# A nanobody against a Crocosphaera watsonii kinase

A phenylalanine sits on a helix of our target, a serine/threonine protein kinase from Crocosphaera watsonii, offering a binder a broad aromatic ring. The same helix carries a valine, an isoleucine and an arginine, and neighbouring strands and loops complete the site. All structures and binding effects described here come from computation, not from experiment.

Target sequence, possibly a single domain of the protein: MAHSAEVYIPLNVNHSPFNVGIPINLPMFTHQQIQNLTKIYNLDFSPEQEEKLMDLVGGNPYLLKLALYNISLGKVTLDELLLADTHAVSNIYLDHLQRQLWNLQKQNSGLLDALEKVVFAPKPIELDFVESIRLQSLGLVNFQGNEVVISCSLYQQYFQQYFCSQD

Starting binder, a 119-residue nanobody: QVQLVESGGGLVQAGGSLRLSCAASGYTYSIIAMGWYRQAPGKERELVAGIIWNSGNKYYADSVKGRFTISRDNAKNTVYLQMNSLKPEDTAVYYCAALAPFGNDDLYWGQGTQVTVSS

Backbone model:
């Protein structure tokens, strides 16, 4: 049985779970799992707040845990995080986003070109099968049939800005 | 290294069925997806169907949707392609392919098996 990727998340400086660079291929969280996780962090979000957080991180367990951890520490509020283009997003996600970019660059420039097509497409698009699987294994896209869509708005916003700045 | 062994090709009448098998051996712990490509004479090799090993998500070319079914047997590290309602344009050499994690090679290939659909 082959595995696409594994995440090793060592507890290090300040017990942050986010200092490991290996991609995760994990199932998306359900609403119930999100509710259970927010209780663990001693947070109480309204259903509307949960929906907005889900839109931002797409149910990605890693991104969700990072948000809840930093909110629980008082480093950011949910409202600040949902504004998407603030320094708050940079403060908690920048290391992760830069690691994702580095992983794409290690896989040769072909994956970056494929990701660019996805983040600027007005609808789901079909990529080469191998490219689609590689991007999905990094958690960057989700399949819709043969097509792919960016996995969350956090990634869409970051990479759209990245690609525009390269011009 | 991963080795792929295909079987099940042959000659069949239009409207008929065939089932292709591909058994993987070697470093199969590293396989993240498997699939079937085909190449007709004078044409480029094209993806027919694929399956992502852990999730079971399936991919089909538009030309075969509804007629072909990809499946797997995890215990045998084997992928199958059930080909129904075959048409003469399905005539091709069918290649099993396997995708390993990031590395030097993107795909491992089998030797291919001929499928010929007579009208």
């Amino acid at each position: 049985m082959a595995h696409s990727a594994e995440v090793y998340i060592p507890l290090n400086v300040n017990h942050s779970p986010f200092n490991v660079g290996i991609p995760i291929n994990l199932p998306m969280f359900t609403h119930q799992q999100i509710q259970n996780l927010t209780k663990i962090y001693n947070l109480d979000f309204s259903p509307e707040q949960e929906e907005k957080l889900m839109d931002l991180v797409g149910g990605n367990p890693y991104l969700l845990k990072l948000a809840l951890y930093n909110i629980s520490l008082g480093k950011v509020t949910l409202d600040e995080l949902l504004l998407a283009d603030t320094h708050a997003v940079s403060n908690i996600y920048l290391d992760h986003l830069q690691r994702q970019l580095w992983n794409l660059q290690k896989q040769n420039s072909g994956l970056l070109d494929a990701l660019e097509k996805v983040v600027f497409a007005p609808k789901p698009i079909e990529l080469d099968f191998v490219e689609s699987i590689r991007l999905q294994s990094l958690g960057l896209v989700n399949f819709q049939g043969n097509e792919v869509v960016i996995s969350c708005s956090l990634y869409q916003q970051y990479f759209q800005q990245y690609f525009c700045s390269q011009d | 290294q991963v080795q792929l062994v295909e079987s099940g090709g042959g000659l069949v009448q239009a409207g008929g069925s065939l089932r292709l098998s591909c058994a993987a051996s070697g470093y199969t712990y590293s396989i993240i997806a498997m699939g079937w490509y085909r190449q007709a004479p004078g044409k480029e090799r094209e993806l027919v169907a694929g399956i992502i090993w852990n999730s079971g998500n399936k991919y089909y070319a538009d030309s075969v949707k509804g007629r072909f079914t990809i499946s797997r047997d995890n215990a045998k590290n084997t992928v199958y392609l059930q080909m129904n309602s075959l048409k003469p344009e399905d005539t091709a050499v069918y290649y099993c392919a396997a995708l390993a994690p990031f590395g030097n090679d993107d795909l491992y290939w089998g030797q291919g098996t001929q499928v010929t659909v007579s009208s």

Numbering runs sequentially along each chain. At the outset, binder L47 and Y59 lie against that phenylalanine, target F129. Binder I32, I52 and L99 gather around target I133, while the binder's CDR3 loop reaches target V130 and R134.

Each candidate carries one substitution and is compared with its parent, the best design up to that point. Substitutions always refer to the binder.

## Y29R

Y29R, in CDR1, leaves the modelled interaction about as strong as before. Neither tyrosine nor arginine keeps a lasting contact with the target, so the new charge has no evident partner. The binder moves, and its Y59 stops packing against target E126, at no clear cost. The starting design remains the parent.

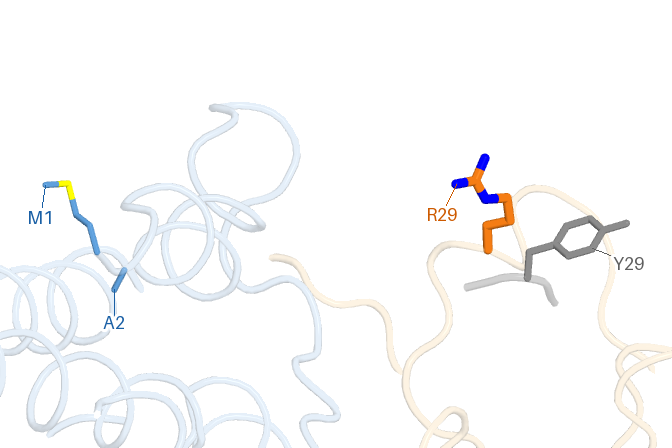
Y29R near target M1 and A2, with the old side chain in gray, the new one in orange and target residues in blue. Only one of the repeated predictions is pictured each time, with dashes for its possible hydrogen bonds; the discussion ignores those that don't recur across predictions.

## Y59N

With Y59N in CDR2, the modelled interaction hardly changes. Tyrosine hydrogen-bonds to target E126 and lies against E126, F129 and N146. The shorter asparagine loses E126 but retains the other neighbours and hydrogen-bonds to N146. One polar contact may compensate for the other. The parent keeps Y59.

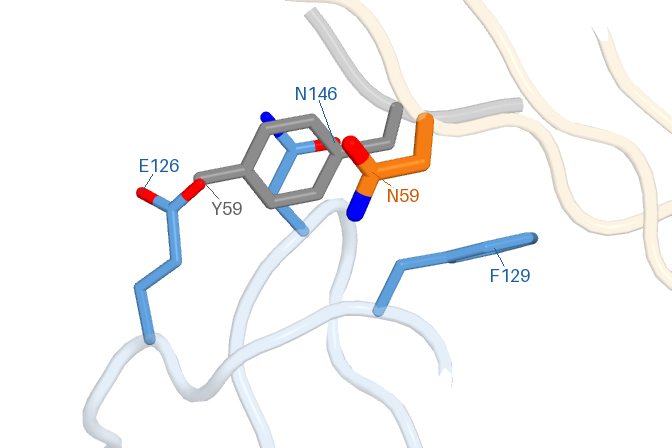
Y59N with target E126, F129 and N146.

## F102A

F102A, in CDR3, makes little difference to the modelled interaction. The phenylalanine rests against target Q107, R134 and L138, whereas alanine only grazes Q107 and R134 as the binder resettles. Removing a whole ring so cheaply suggests that these contacts contribute little. F102 stays.

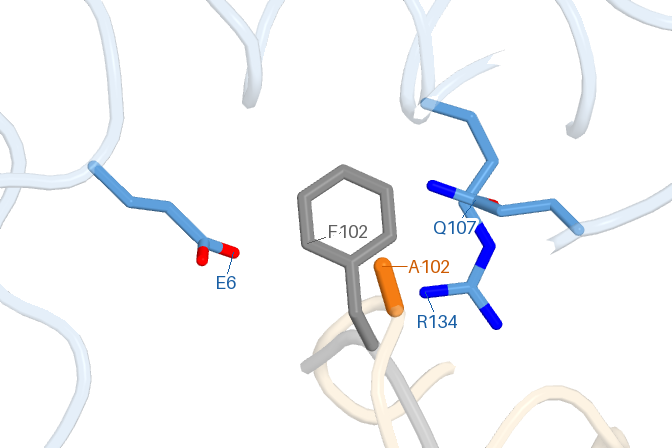
F102A with target E6, Q107 and R134, the old binder superimposed on the new pose.

## L99I

The modelled interaction gets stronger with L99I in CDR3. Leucine contacts target V130, I133 and R134, while isoleucine keeps only V130. The binder shifts, bringing its A33 against target I133 and taking its F102 off R134.

Isoleucine is similarly hydrophobic but branches closer to the backbone, which may let the binder sit better on the helix. The contacts of residue 99 alone do not explain the gain. This candidate becomes the parent.

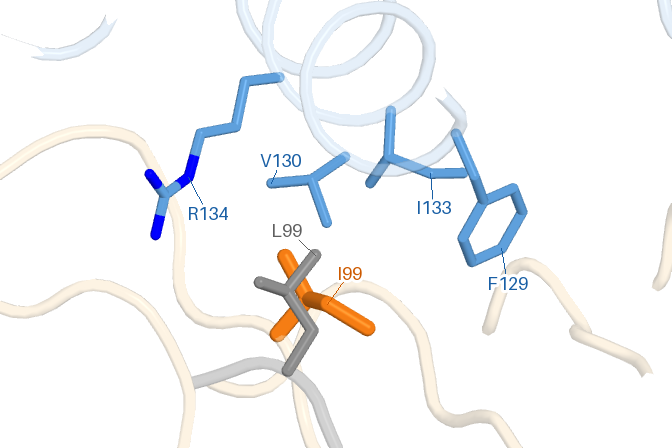
L99I with target F129, V130, I133 and R134.

## L107F

L107F, also in CDR3, makes the modelled interaction much weaker. The parent's leucine lies against target V130; with phenylalanine, no binding arrangement is predicted reliably, so its contacts are unknown. A larger, rigid ring may not fit where leucine does, even though both are hydrophobic. L107 is retained.

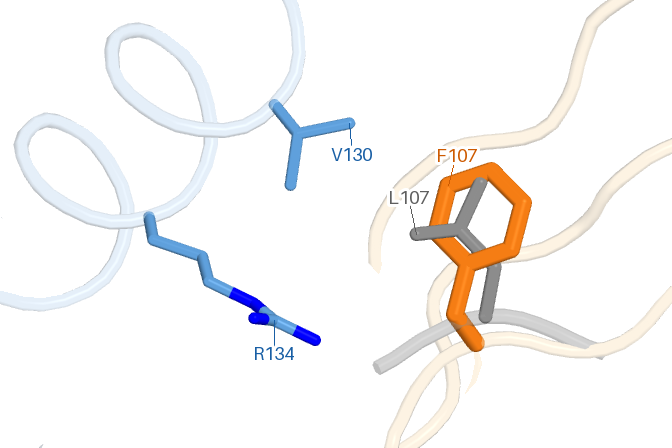
L107F with target V130 and R134, the variant placed on the parent's pose.

## I99D

When I99D is introduced, the modelled interaction weakens sharply. Isoleucine meets target V130, but the aspartate variant yields no dependable complex. Leucine and isoleucine both work here, suggesting that this position needs hydrocarbon. A carboxylate against the nonpolar helix face would give up favourable contact with water, and nearby target R134 apparently cannot compensate. The parent keeps I99.

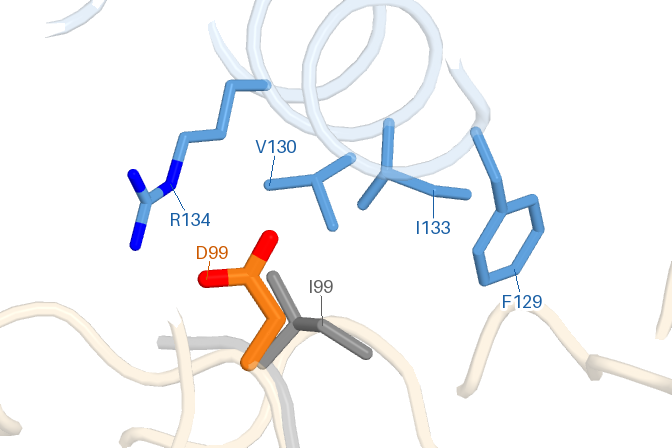
I99D with target F129, V130, I133 and R134, the variant overlaid on the parent's pose.

## Y29L

Y29L has no clear effect on the modelled interaction. Leucine, like tyrosine and arginine, finds no persistent partner on the target. As the binder moves, Y60 loses its backbone hydrogen bond to target N146, and F102 leaves target Q107. Position 29 seems indifferent to quite different chemistries, and it remains tyrosine.

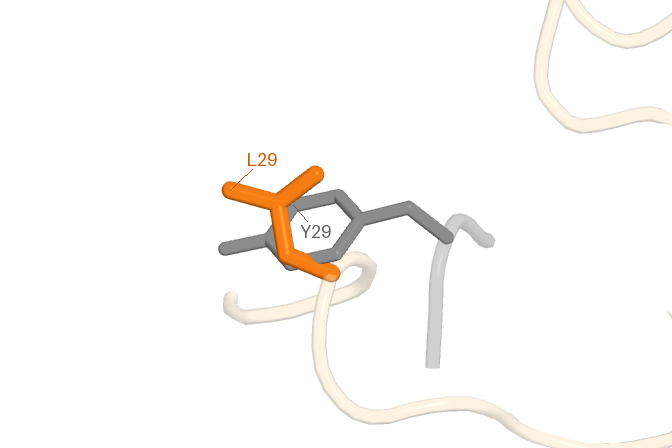
Y29L, with no target residue near enough to be drawn.

## G50S

G50S, in CDR2, gives a far weaker modelled interaction. Glycine only brushes target F129, and with serine the complex can no longer be placed with confidence. A light contact need not mean spare room: the absence of a side chain may be what accommodates the target's ring. Serine could also disturb the local backbone. G50 stays.

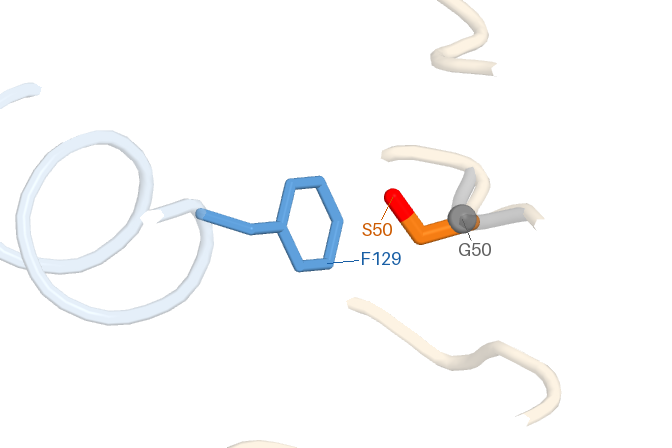
G50S with target F129, the variant placed on the parent's pose.

## D106N

With D106N in CDR3, the modelled interaction gets weaker. Aspartate forms a salt bridge with target R134, whereas asparagine makes only glancing contact with it in a shifted complex. The two side chains are nearly the same size and shape, so the lost negative charge is the likely cause. D106 is retained.

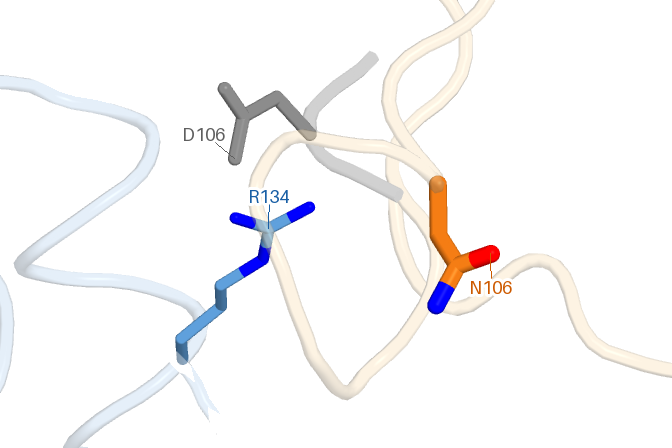
D106N with target R134, the old binder superimposed on the new pose.

## N54S

The modelled interaction holds roughly steady under N54S in CDR2. Asparagine hydrogen-bonds to the backbone of target N25, while the shorter serine simply rests against that residue. The binder also moves and loses the backbone hydrogen bond from its Y60 to target N146. Neither bond appears essential, perhaps because water can satisfy these polar groups. The parent keeps N54.

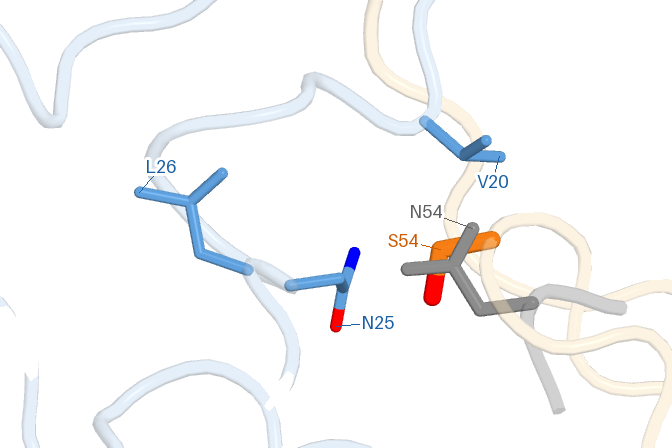
N54S with target V20, N25 and L26.

## I51M

I51M, in CDR2, neither strengthens nor weakens the modelled interaction appreciably. Both side chains have only marginal contact with target F129, although the binder's placement changes. The longer, more flexible methionine seems to find nothing further to reach, and I51 stays.

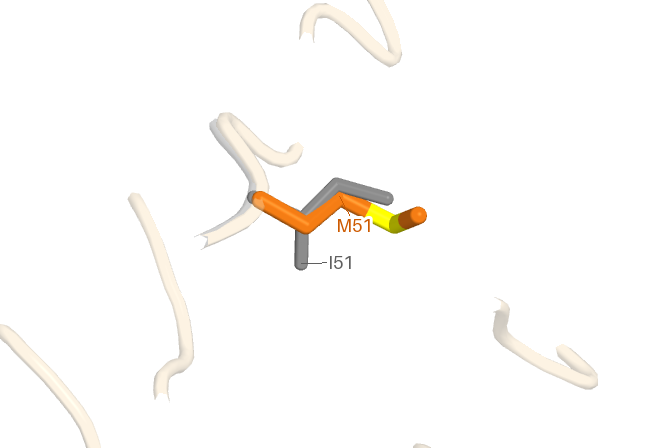
I51M, with no target residue within drawing range.

## I52V

I52V, the next position along CDR2, strengthens the modelled interaction. Valine is one carbon smaller yet keeps isoleucine's contacts with target I133 and F143. The binder readjusts so that its N57 comes against target F143, while its F102 leaves Q107. Trimming the side chain plausibly lets CDR2 settle closer to the target's strand while preserving hydrophobic contact. V52 joins I99 in the new parent.

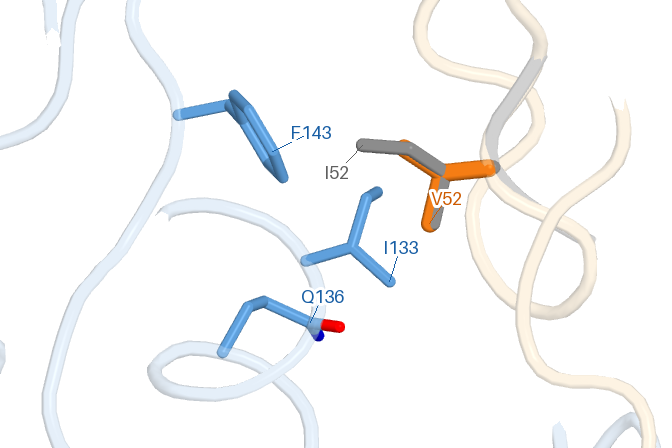
I52V with target I133, Q136 and F143, the old binder overlaid on the new pose.

## N104T

After N104T in CDR3, the modelled interaction is essentially unchanged. Asparagine skims target Q107 and R134. Threonine hydrogen-bonds to R134 through its backbone, and binder F102 regains target Q107. These additions bring no clear benefit, and a backbone bond does not in itself require threonine. N104 remains.

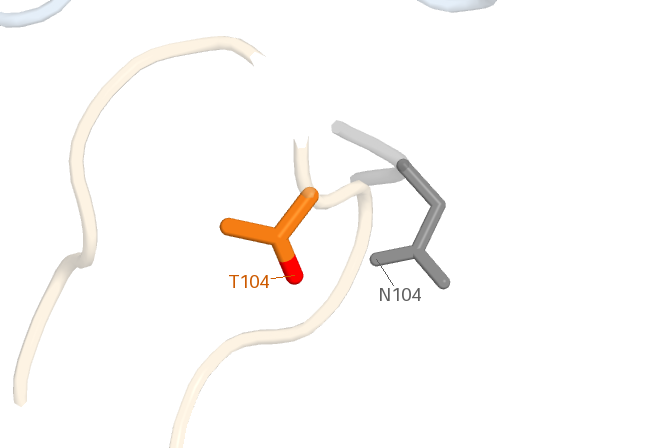
N104T, with no target residue close enough to show.

## I32L

A stronger modelled interaction follows from I32L in CDR1. In the parent, isoleucine contacts target I133, R134 and S137. Leucine keeps I133 and S137 but gives up R134, and the accompanying movement brings binder I99 against target I133. Moving the branch point outward may help these hydrophobic side chains fit together around the helix. L32 is carried into the new parent.

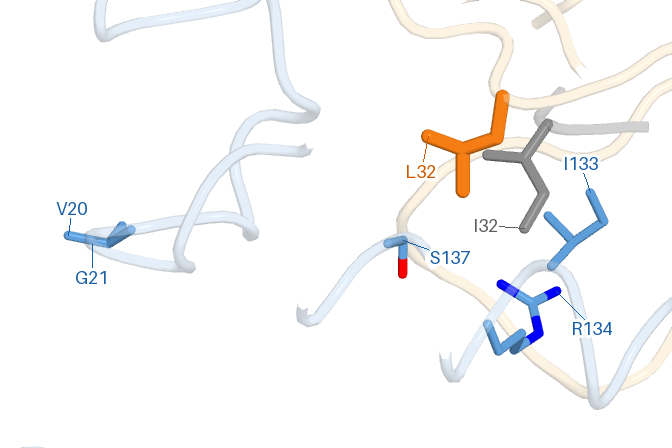
I32L with target V20, G21, I133, R134 and S137.

## G103D

G103D, in CDR3, leaves the modelled interaction at about the parent's level. Neither residue makes sustained contact with the target, though the binder shifts and its F102 returns to target R134. Unlike D106, this aspartate forms no salt bridge, and it may simply face solvent. G103 stays.

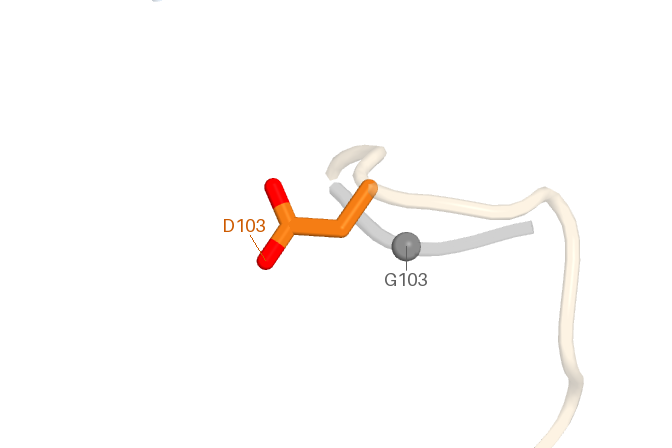
G103D, with no target residue near enough to appear.

## N104T with L32 present

On the parent containing L32, N104T produces no real change in the modelled interaction. Here it is asparagine whose backbone hydrogen-bonds to target R134, and threonine that lacks a stable contact. Binder F102 meanwhile settles against target L111, R134 and L138. The backbone bond thus comes and goes with either residue without deciding the outcome. The parent keeps N104.

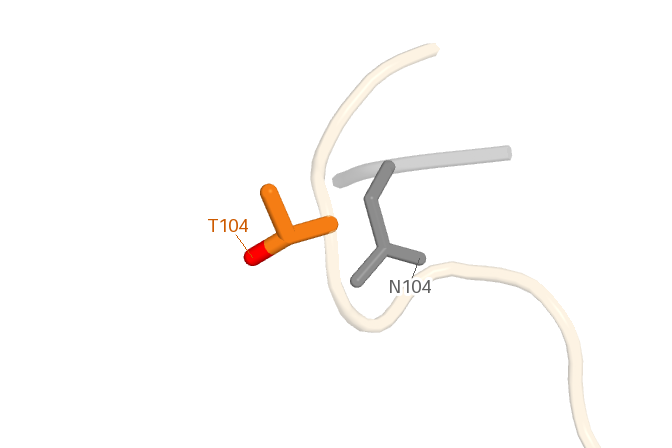
N104T in the L32 background, with no target residue within drawing range.

## N57L

N57L, in CDR2, weakens the modelled interaction. Asparagine lies against target F143 and hydrogen-bonds to the backbone of target G145. Leucine keeps the F143 contact in an altered pose, but its side chain cannot hydrogen-bond. The loss suggests that a polar group suits this spot better than added hydrocarbon, despite the neighbouring ring. N57 is retained.

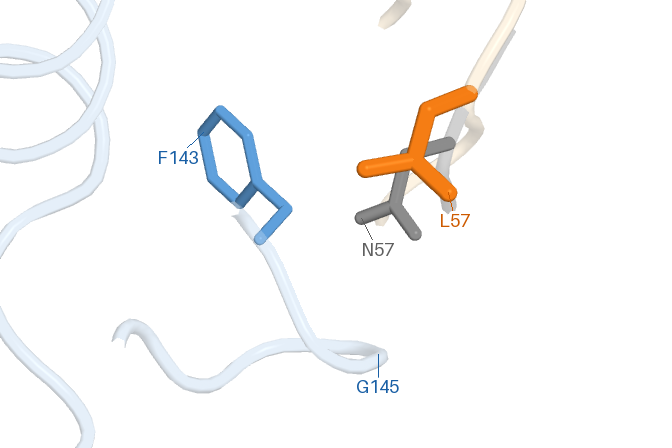
N57L with target F143 and G145.

## S55D

With S55D in CDR2, the modelled interaction gets stronger. Serine has no regular contact with the target, and aspartate only grazes target Q136 and F143. Binder V52 also gains contact with target F129. Aspartate may favour a useful loop conformation, but such light contacts leave the cause uncertain. D55 is carried forward.

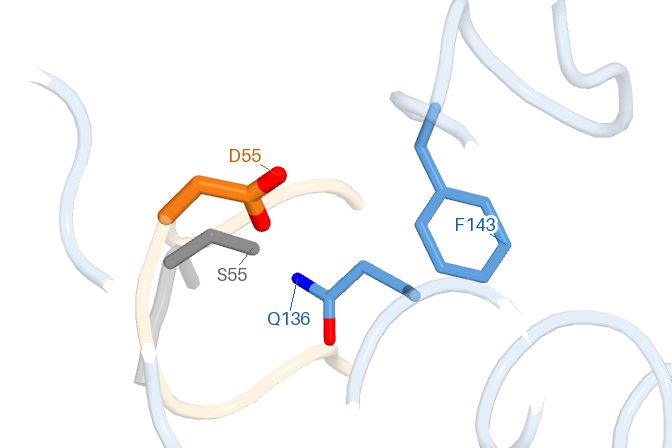
S55D with target Q136 and F143.

## The resulting design

The best design combines L99I, I52V, I32L and S55D. Its modelled interaction is far stronger than that of the starting nanobody, although the interface is predicted with only moderate confidence.

Final sequence: QVQLVESGGGLVQAGGSLRLSCAASGYTYSILAMGWYRQAPGKERELVAGIVWNDGNKYYADSVKGRFTISRDNAKNTVYLQMNSLKPEDTAVYYCAAIAPFGNDDLYWGQGTQVTVSS

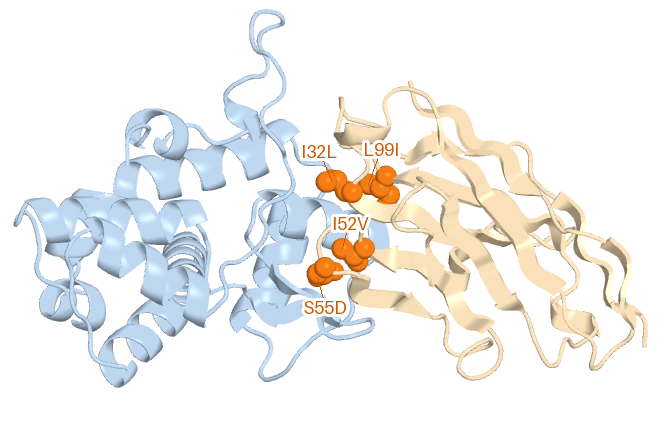
The whole final complex, with the target in pale blue, the binder in pale orange and side chains that differ from the start as orange spheres.

## What this target wants from a binder

The predictions favour a closely fitted hydrophobic surface over target F129, V130 and I133. Binder L32, A33, L47, V52, I99 and L107 supply it, with V52 also reaching target F143. Shape appears to matter more than bulk: leucine is preferred at 32, valine at 52 and isoleucine at 99, each over a close chemical relative.

Around this patch, the predictions favour a negative charge at binder 106 to pair with target R134, and asparagine at 57 to hydrogen-bond to the backbone of target G145. Aspartate is also favoured at 55, for less clear reasons. Binder N54 and Y59 hydrogen-bond to target Q136 and E126 in the final model, but each tolerated a smaller polar residue in an earlier parent. Binder positions 29, 51, 102, 103 and 104 accept the alternatives tried without benefit.

The largest predicted losses come from crowding or charging the hydrophobic patch, so avoid serine in place of binder G50, phenylalanine at 107 and aspartate at 99. Neutralising D106 or replacing N57 with leucine also weakens the modelled interaction. The predictions favour compact hydrocarbon against the helix, with polar groups placed where the target offers them a partner.